Designing a nanobody against a phage tail assembly chaperone

How does a binder cover a nonpolar patch that is interspersed with charges? This site poses that problem: its helices place leucine, alanine and isoleucine beside aspartate and glutamate, and an arginine-bearing strand lies nearby. The target is the phage tail assembly chaperone protein (E, or 41 or 14) from Pseudomonadota, possibly one domain of it.

Target sequence: MADEAETTSNPKIRTVPLDTPIIRGETKIESIQLRKPGGGELRGISLVQLGQLQADALHTLIPRISIPPLTKPEAMALEADDLLACGIEIGDFLLQNRRRTAAPEQ

Starting nanobody: QVQLQESGGGLVQAGGSLRLSCAASGSFFSIQAMGWYRQAPGKQRELVAAITSYGTIIYANSVKGRFTISRDNAANTVYLQMNSLKPEDTAVYYCNVYDRITDDYLEQYWGQGTQVTVSS

Predicted complex (target, then binder):
Amino acid sequence: MADEAETTSNPKIRTVPLDTPIIRGETKIESIQLRKPGGGELRGISLVQLGQLQADALHTLIPRISIPPLTKPEAMALEADDLLACGIEIGDFLLQNRRRTAAPEQ
Amino acid sequence: QVQLQESGGGLVQAGGSLRLSCAASGSFFSIQAMGWYRQAPGKQRELVAAITSYGTIIYANSVKGRFTISRDNAANTVYLQMNSLKPEDTAVYYCNVYDRITDDYLEQYWGQGTQVTVSS
């Protein structure tokens, strides 16, 4: 039995409830999930801009890692609070192991 | 329960300054970001500024160079210094806090808002 698959609630996936749902015809997307990006998914994105939560970087990355996959226009249409929620999760993915591991030893 | 207490709003002449404060208190797990949003009559709420627990700061383009956000981490308090105010800055300003409840769940909390009115 593979305990590793369930030990962390799959910390490589985060749920972002959307304060402003995305409308696709008759379907409402009221939350999305974000996967931890792999190296290929970060291609062409400034990591400095991403760490600074810059909109261009977030709009480029979110379509690649969201579940369901958002289109670029849908990512660009995210309301500011929802975009920031995504940015917080993305930032946590990129910095989590370095900063969290170092911080508890203080 | 997280409670948010905003203060510092009011009436000010164009070109003037105000400083907003928001103290977050109560039972929270791990605050990840604090910020300010505003809503003018008939408009949707928009981001003004936010600061993350890692120190990353975001501003709306309309306020860059005029507004400064800062945070006192020990007091879980976020501030918004608003300089060179314009009538179009007139709105209810809301404090917002992102609290990570679990590894895969980020909760938002909102204050009741404080009115900022900028007269010409």
């Amino acid at each position: 039995m593979a305990d590793e698959a369930e030990t962390t609630s799959n910390p490589k996936i985060r749920t972002v409830p959307l304060d402003t749902p995305i409308i696709r015809g008759e379907t409402k997307i009221e939350s999305i999930q974000l996967r931890k990006p792999g190296g290929g998914e970060l291609r062409g994105i400034s990591l400095v801009q991403l760490g600074q939560l810059q909109a261009d970087a977030l709009h480029t990355l979110i379509p690649r890692i969201s579940i369901p996959p958002l289109t670029k226009p849908e990512a660009m249409a995210l309301e500011a609070d929802d975009l920031l929620a995504c940015g917080i999760e993305i930032g946590d993915f990129l910095l989590q192991n370095r900063r969290r591991t170092a911080a508890p030893e203080q | 329960q997280v409670q948010l207490q905003e203060s510092g709003g009011g009436l000010v002449q164009a070109g003037g300054s105000l400083r907003l404060s928001c103290a977050a208190s109560g039972s929270f797990f791990s605050i990840q970001a604090m910020g300010w949003y505003r809503q003018a009559p008939g408009k949707q709420r928009e981001l003004v500024a936010a600061i993350t627990s890692y120190g990353t700061i975001i501003y709306a383009n309309s306020v860059k160079g005029r507004f400064t956000i800062s945070r006192d981490n020990a007091a879980n308090t976020v501030y918004l210094q608003m300089n060179s105010l314009k009538p179009e800055d007139t709105a209810v300003y809301y404090c917002n806090v992102y609290d990570r409840i679990t590894d895969d769940y980020l909760e938002q909390y909102w204050g009741q808002g404080t009115q900022v009115t900028v007269s010409s």

All structures and outcomes here come from computer prediction, and none from experiment. Numbering is sequential along each chain, not an antibody scheme. Mutations are always in the binder, whose binding loops are CDR1, CDR2 and CDR3. Each candidate is made from and compared with the running best, initially the starting nanobody.

1. Q: What follows from Q to F at position 32 (CDR1) with R to E at position 100 (CDR3)? A: The pair is strongly disfavored by the calculation. Binder Q32 originally rests on target I88, while R100 forms salt bridges with target E89 and D92. The candidate cannot be placed reliably. Glutamate plausibly repels those acids, though the two mutations' effects are not separable.

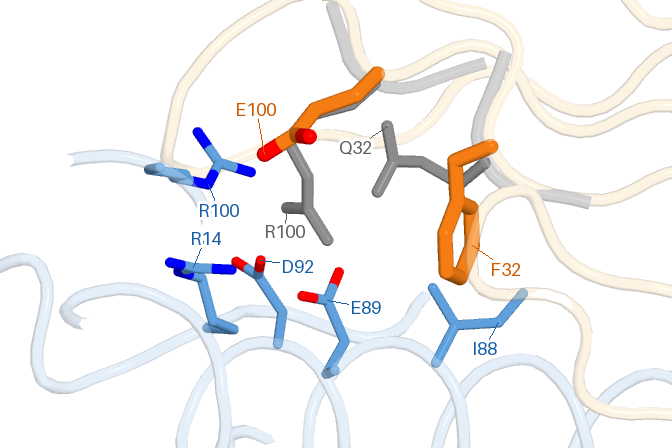
Q to F at position 32 and R to E at position 100 on the earlier pose, with old side chains gray, new ones orange and target residues, including I88, E89 and D92, blue. In every panel, a dashed line is a polar contact in that particular model; a bond that most other predictions lack is treated as absent in the text.

2. Q: What about R to K at position 100 with Q to E at position 108, both in CDR3? A: This is expected to reduce affinity greatly, and no dependable pose emerges. Lysine keeps the charge facing target E89 and D92, but glutamate puts an acid where Q108 grazes target D81 and D82, possibly causing repulsion.

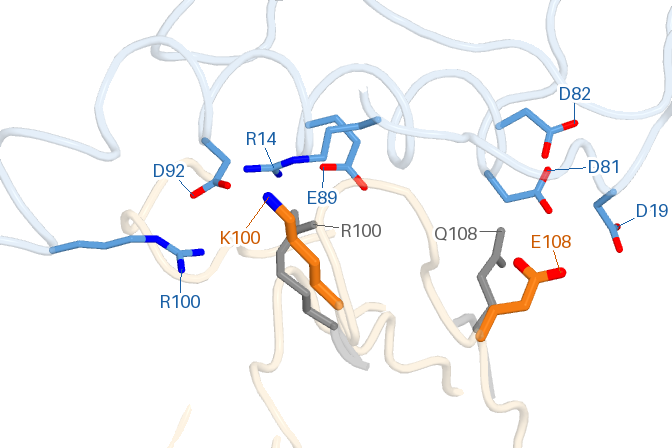
R to K at position 100 and Q to E at position 108 on the earlier pose, with target D81, D82, E89 and D92.

3. Q: How do Y to W at position 98 and L to W at position 106 fare in CDR3? A: They come out far behind in the prediction. Binder Y98 hydrogen-bonds to the target D81 backbone and lies against L84, A85 and I88; binder L106 meets target A85, I88 and E89. The new placement is uncertain, perhaps because the tryptophans crowd this helix.

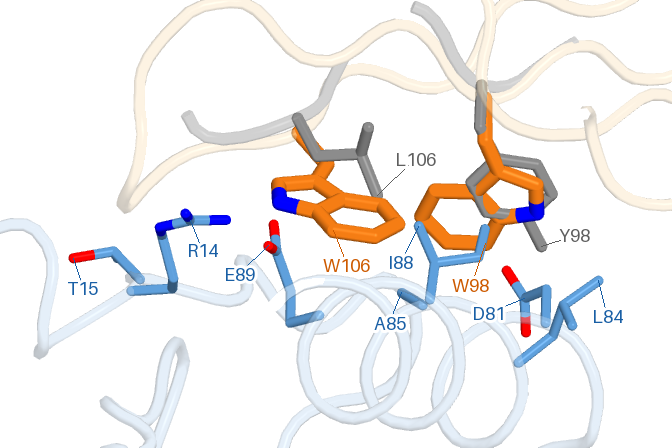
Y to W at position 98 and L to W at position 106 on the earlier pose, with target D81, A85 and I88.

4. Q: What do Y to F at position 54 (CDR2) and L to V at position 106 do? A: They are predicted to be very damaging, leaving the binding mode unresolved. Binder Y54 hydrogen-bonds to target D92 and touches target R99. Phenylalanine lacks its hydroxyl, and valine has less reach than leucine; either loss could matter.

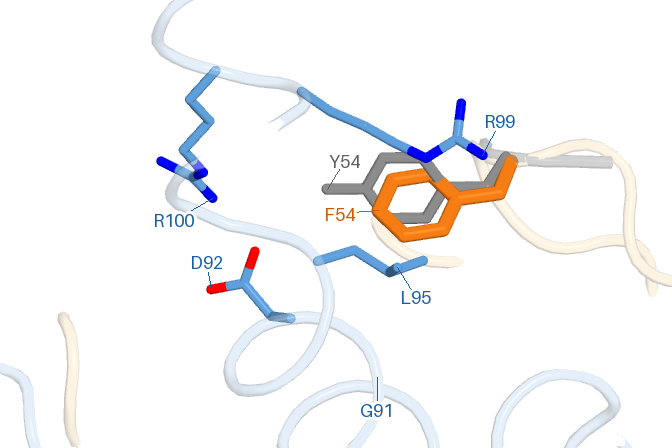
Y to F at position 54 on the earlier pose, with target D92, L95 and R99.

5. Q: What does Q to E at position 108 do alone? A: It is computed to be unfavorable. The nanobody adopts a different pose, trading light contact with target D81 and D82 for a salt bridge to target R24. Repulsion from the aspartates may be responsible, and a new salt bridge need not mean a better complex.

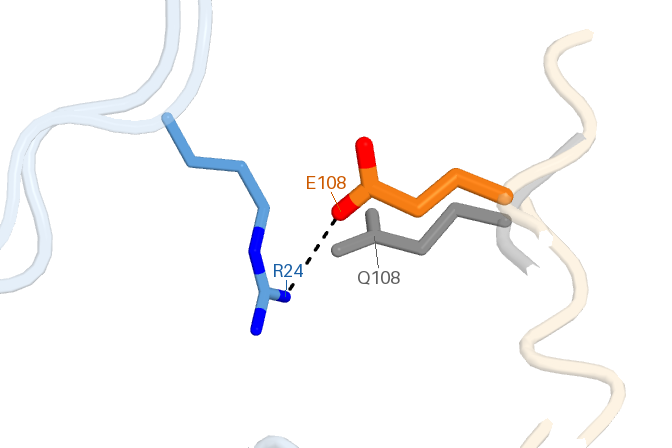
Q to E at position 108 near target R24, with the old binder laid onto the new pose.

6. Q: How do T to I at position 56 (CDR2) and R to V at position 100 fare? A: The prediction puts them far behind, with no trustworthy pose. Binder T56 hydrogen-bonds to the target G51 backbone and contacts Q52 and L53. The nonpolar replacements can supply neither a side-chain hydrogen bond nor arginine's salt bridges.

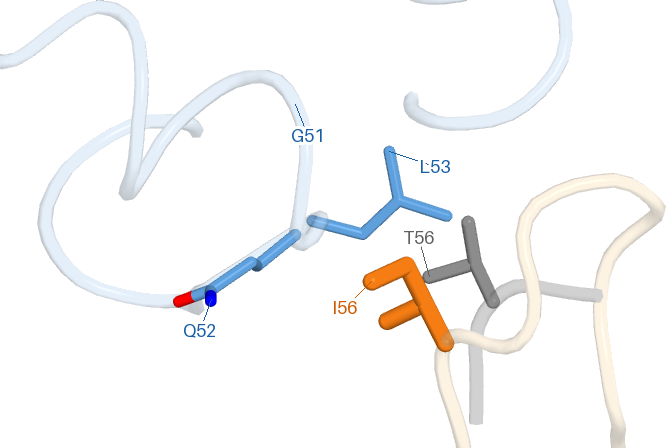
T to I at position 56, with target G51, Q52 and L53.

7. Q: What about T to Q at position 52 (CDR2) with L to A at position 106? A: The calculation strongly disfavors them and settles on no pose. Binder T52 only brushes target L53, whereas L106 covers target A85, I88 and E89. Alanine may leave a gap, or the longer glutamine may fit poorly.

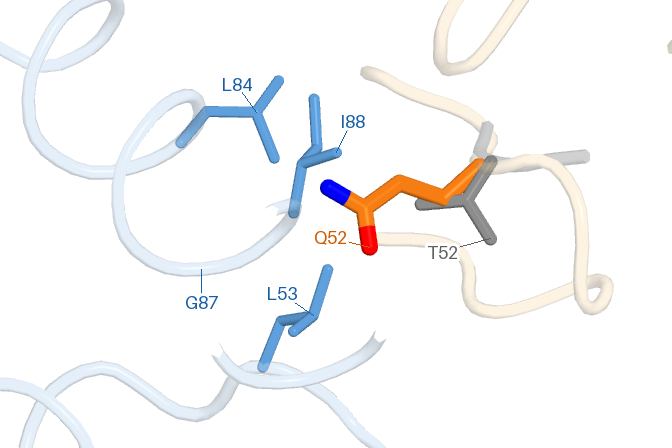
T to Q at position 52 on the earlier pose, with target L53, L84 and I88.

8. Q: What follows from Y to V at position 98 with L to Y at position 106? A: Affinity is expected to fall sharply. Both original residues lie against target A85 and I88, and the new contacts cannot be assigned. Shrinking one while enlarging the other probably spoils their fit along the helix.

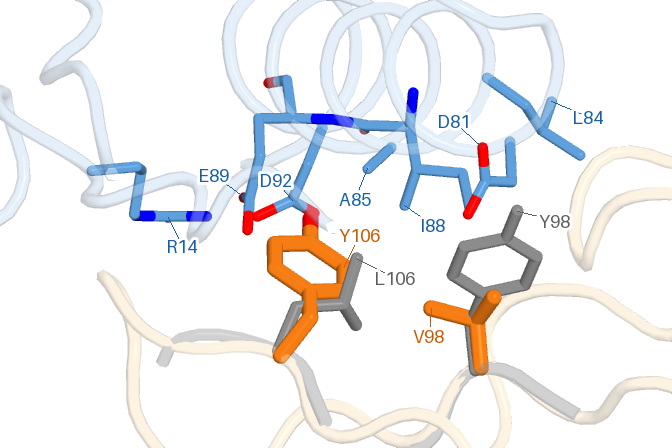
Y to V at position 98 and L to Y at position 106 on the earlier pose, with target A85, I88 and E89.

9. Q: How does CDR1 take F to S at position 29 and Q to I at position 32? A: The pair is computed to be highly unfavorable, and its placement is unreliable. Binder F29 has no lasting target contact, and Q32 meets target I88. These contacts do not explain so large a loss.

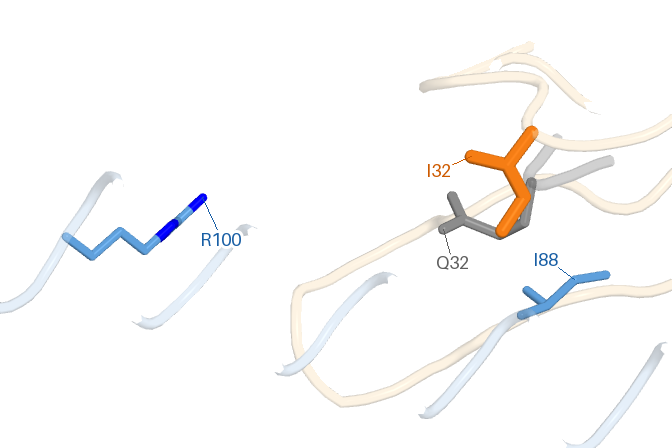
Q to I at position 32, with target I88 and the target's own R100.

10. Q: What does R to N at position 100 do? A: It is predicted to be severely damaging, and no credible pose remains. Short, neutral asparagine cannot form salt bridges with target E89 and D92, suggesting that charge, reach or both matter here.

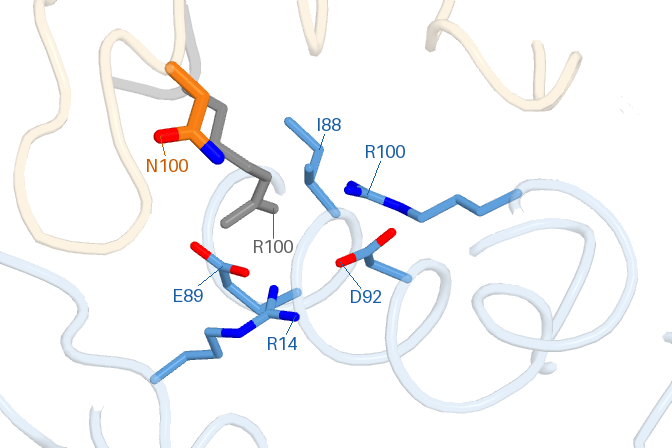
R to N at position 100 on the earlier pose, with target R14, E89 and D92.

11. Q: And R to K at position 100 alone? A: It comes out behind in the prediction. Lysine keeps the salt bridge to target E89 and, like arginine, sits near positive target R14, but merely touches D92. The pose shifts, bringing binder L47 against target D81 and binder D103 near the like-charged target D92. Arginine's broad guanidinium group apparently offers more than charge alone.

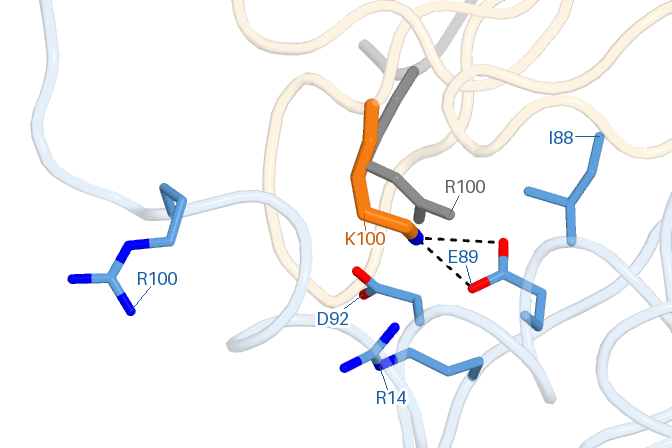
R to K at position 100, with target R14, E89 and D92.

12. Q: What about Q to A at position 32 with Y to P at position 98? A: The pair is expected to reduce affinity greatly, and the complex becomes uncertain. Both side chains that are replaced lean on target I88. Proline cannot reproduce tyrosine's reach toward target D81 and may also distort CDR3.

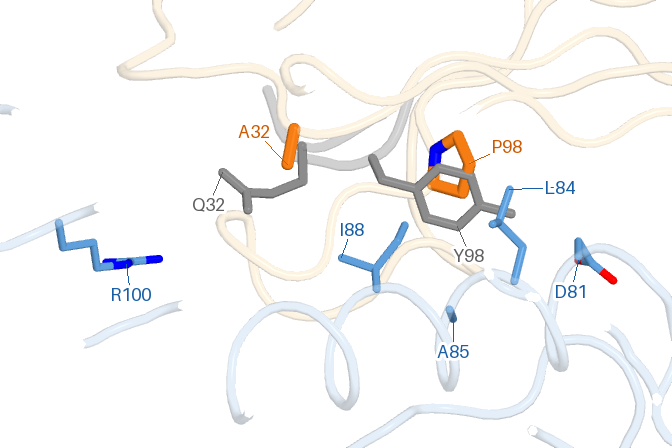
Q to A at position 32 and Y to P at position 98 on the earlier pose, with target D81, L84 and I88.

13. Q: What does D to T at position 104 (CDR3) do? A: It is favored by the calculation and replaces the starting nanobody as the running best. The backbone-to-backbone hydrogen bond with target T15 persists, while packing moves from target R14 to P11. Threonine's preference for extended backbones may suit this pairing with a strand.

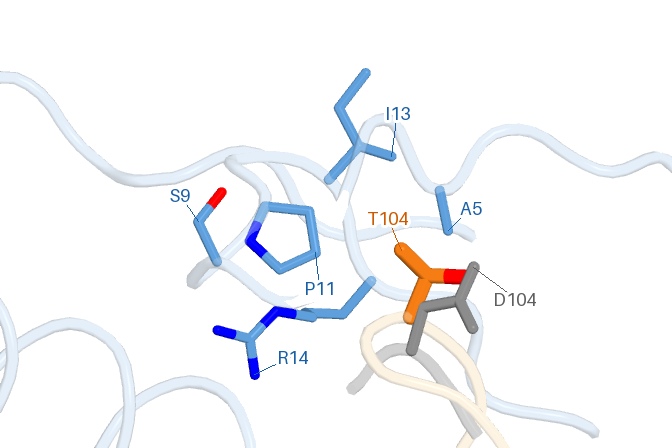
D to T at position 104, with target P11, I13 and R14.

14. Q: How does D to P at position 103 (CDR3) fare? A: It is expected to enhance affinity and is carried forward. In the running best, binder D103 rests on target P11; proline only skims target R14. Contacts do not explain the gain, though proline might steady the loop.

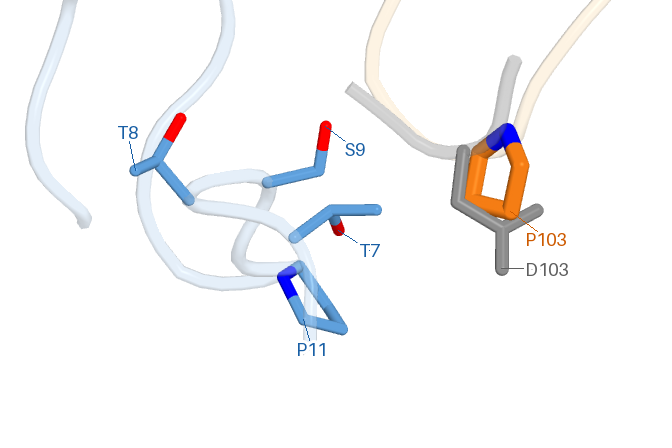
D to P at position 103, with target T7, T8, S9 and P11.

15. Q: What follows from F to R at position 29? A: It is disfavored by the calculation and dropped. Neither side chain keeps steady contact with the target, so the interface offers no explanation. An indirect effect on CDR1 shape is possible.

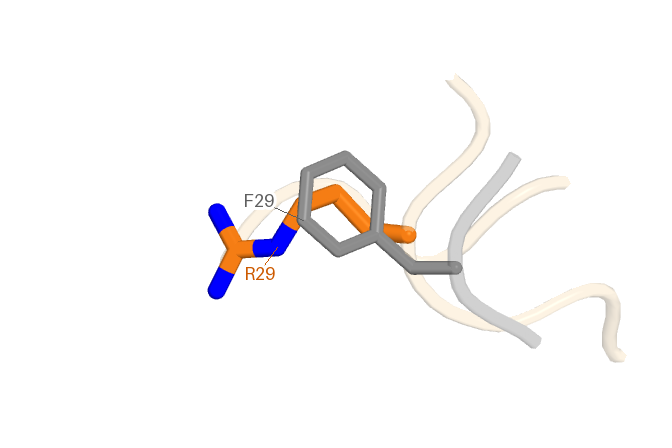
F to R at position 29, with no target residue close enough to draw.

16. Q: What about R to I at position 100? A: It is computed to be very unfavorable. Arginine's salt bridge to target E89 disappears, and isoleucine meets target Q52 in a shifted pose. Binder L106 also loses target I88 and E89, suggesting that arginine helps hold the loop over the helix.

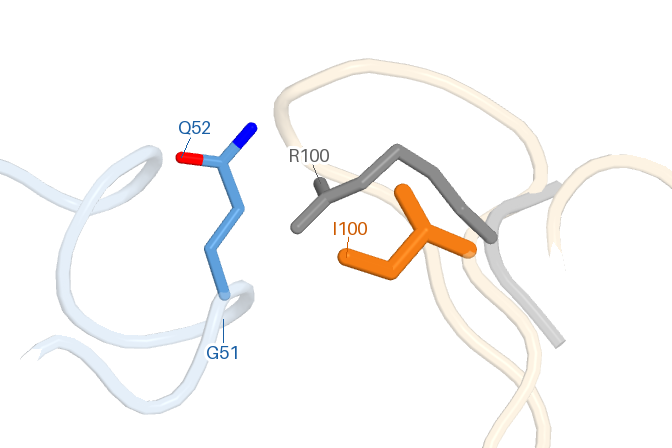
R to I at position 100 near target G51 and Q52, with the old binder laid onto the new pose.

17. Q: How do Y to A at position 54 and L to Y at position 106 fare? A: They fall far behind in the prediction. Position 54 all but loses target L95, position 106 keeps target E89 but loses I88, and binder T104 gives up its backbone bond to target T15. The bulkier tyrosine may displace CDR3, although neither mutation is tested alone.

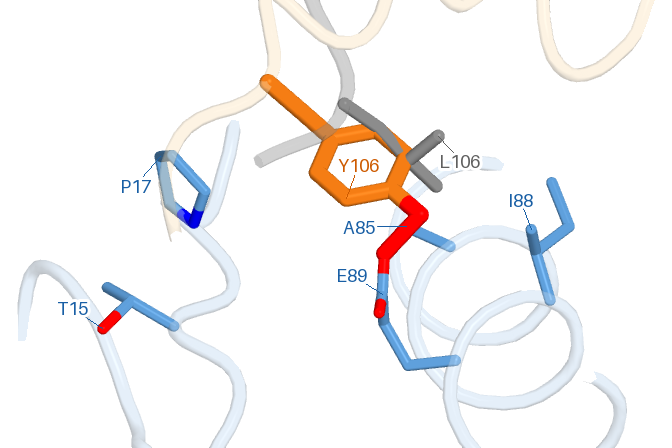
L to Y at position 106, with target T15, I88 and E89.

18. Q: What do Q to M at position 32 and I to V at position 58 (CDR2) do? A: They are predicted to be advantageous and join the running best. Binder Q32 by now only grazes target I88; methionine grazes both I88 and D92. Valine preserves contact with target L53. Elsewhere, binder Y54 gains target G91, R100 regains its salt bridge to target D92, and L106 pairs its backbone with target T15. The benefit may lie in these indirect adjustments.

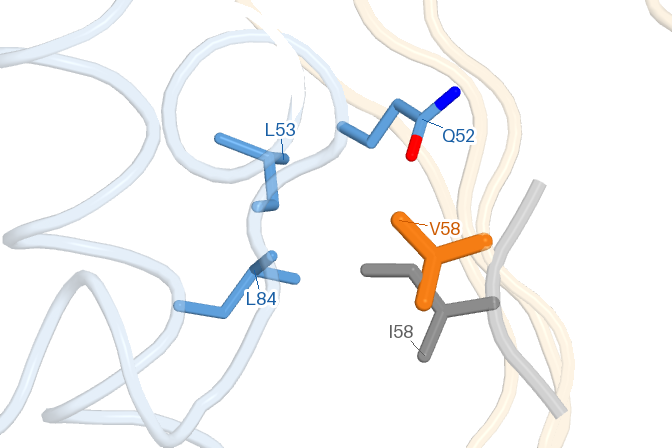
I to V at position 58, with target Q52, L53 and L84.

19. Q: What about T to V at position 56 with E to V at position 107 (CDR3)? A: The pair comes out ahead in the prediction and is kept. Binder V56 stays against target Q52 and L53 but loses threonine's hydrogen bond to G51. Position 107 lightly touches target P17 before and after. Less polarity beside these residues, or less negative charge near an acidic site, may help; neither mutation can be credited separately.

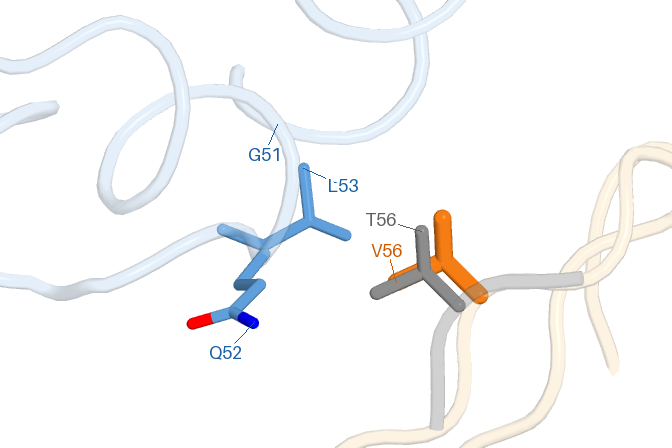
T to V at position 56, with target G51, Q52 and L53.

Candidate 19 is the overall best, far ahead of the start in the prediction and with a confidently modelled interface. It carries M32, V56, V58, P103, T104 and V107.

Final sequence: QVQLQESGGGLVQAGGSLRLSCAASGSFFSIMAMGWYRQAPGKQRELVAAITSYGVIVYANSVKGRFTISRDNAANTVYLQMNSLKPEDTAVYYCNVYDRITPTYLVQYWGQGTQVTVSS

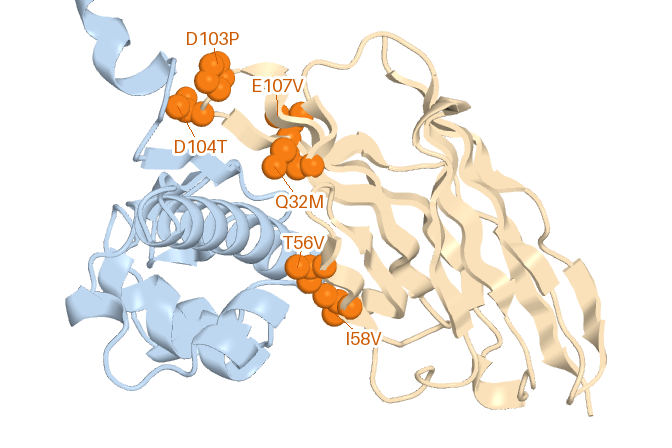
The whole final complex, with the target pale blue, the binder pale orange and side chains that differ from the start as orange spheres.

What does this target want from a binder? The predictions favor arginine at binder position 100, facing target E89 and D92, over lysine, asparagine or isoleucine. They also favor keeping binder Y98 and L106 over target A85 and I88, and Y54 against target G91, D92 and L95, though that evidence comes from paired mutations. Neutral Q108 suits target D81 and D82, hydrogen-bonding to both in the final model, while binder Y37 and W110 also lie against D81.

Around this core, the predictions favor valines at binder positions 56 and 58 beside target L53, each alongside its partner mutation (V107 and M32, respectively). They prefer P103 and T104 to aspartates, with the backbones of binder T104 and L106 bonded to target T15. They disfavor an acid at position 108, arginine at position 29, and combinations that resize the side chains covering the helix.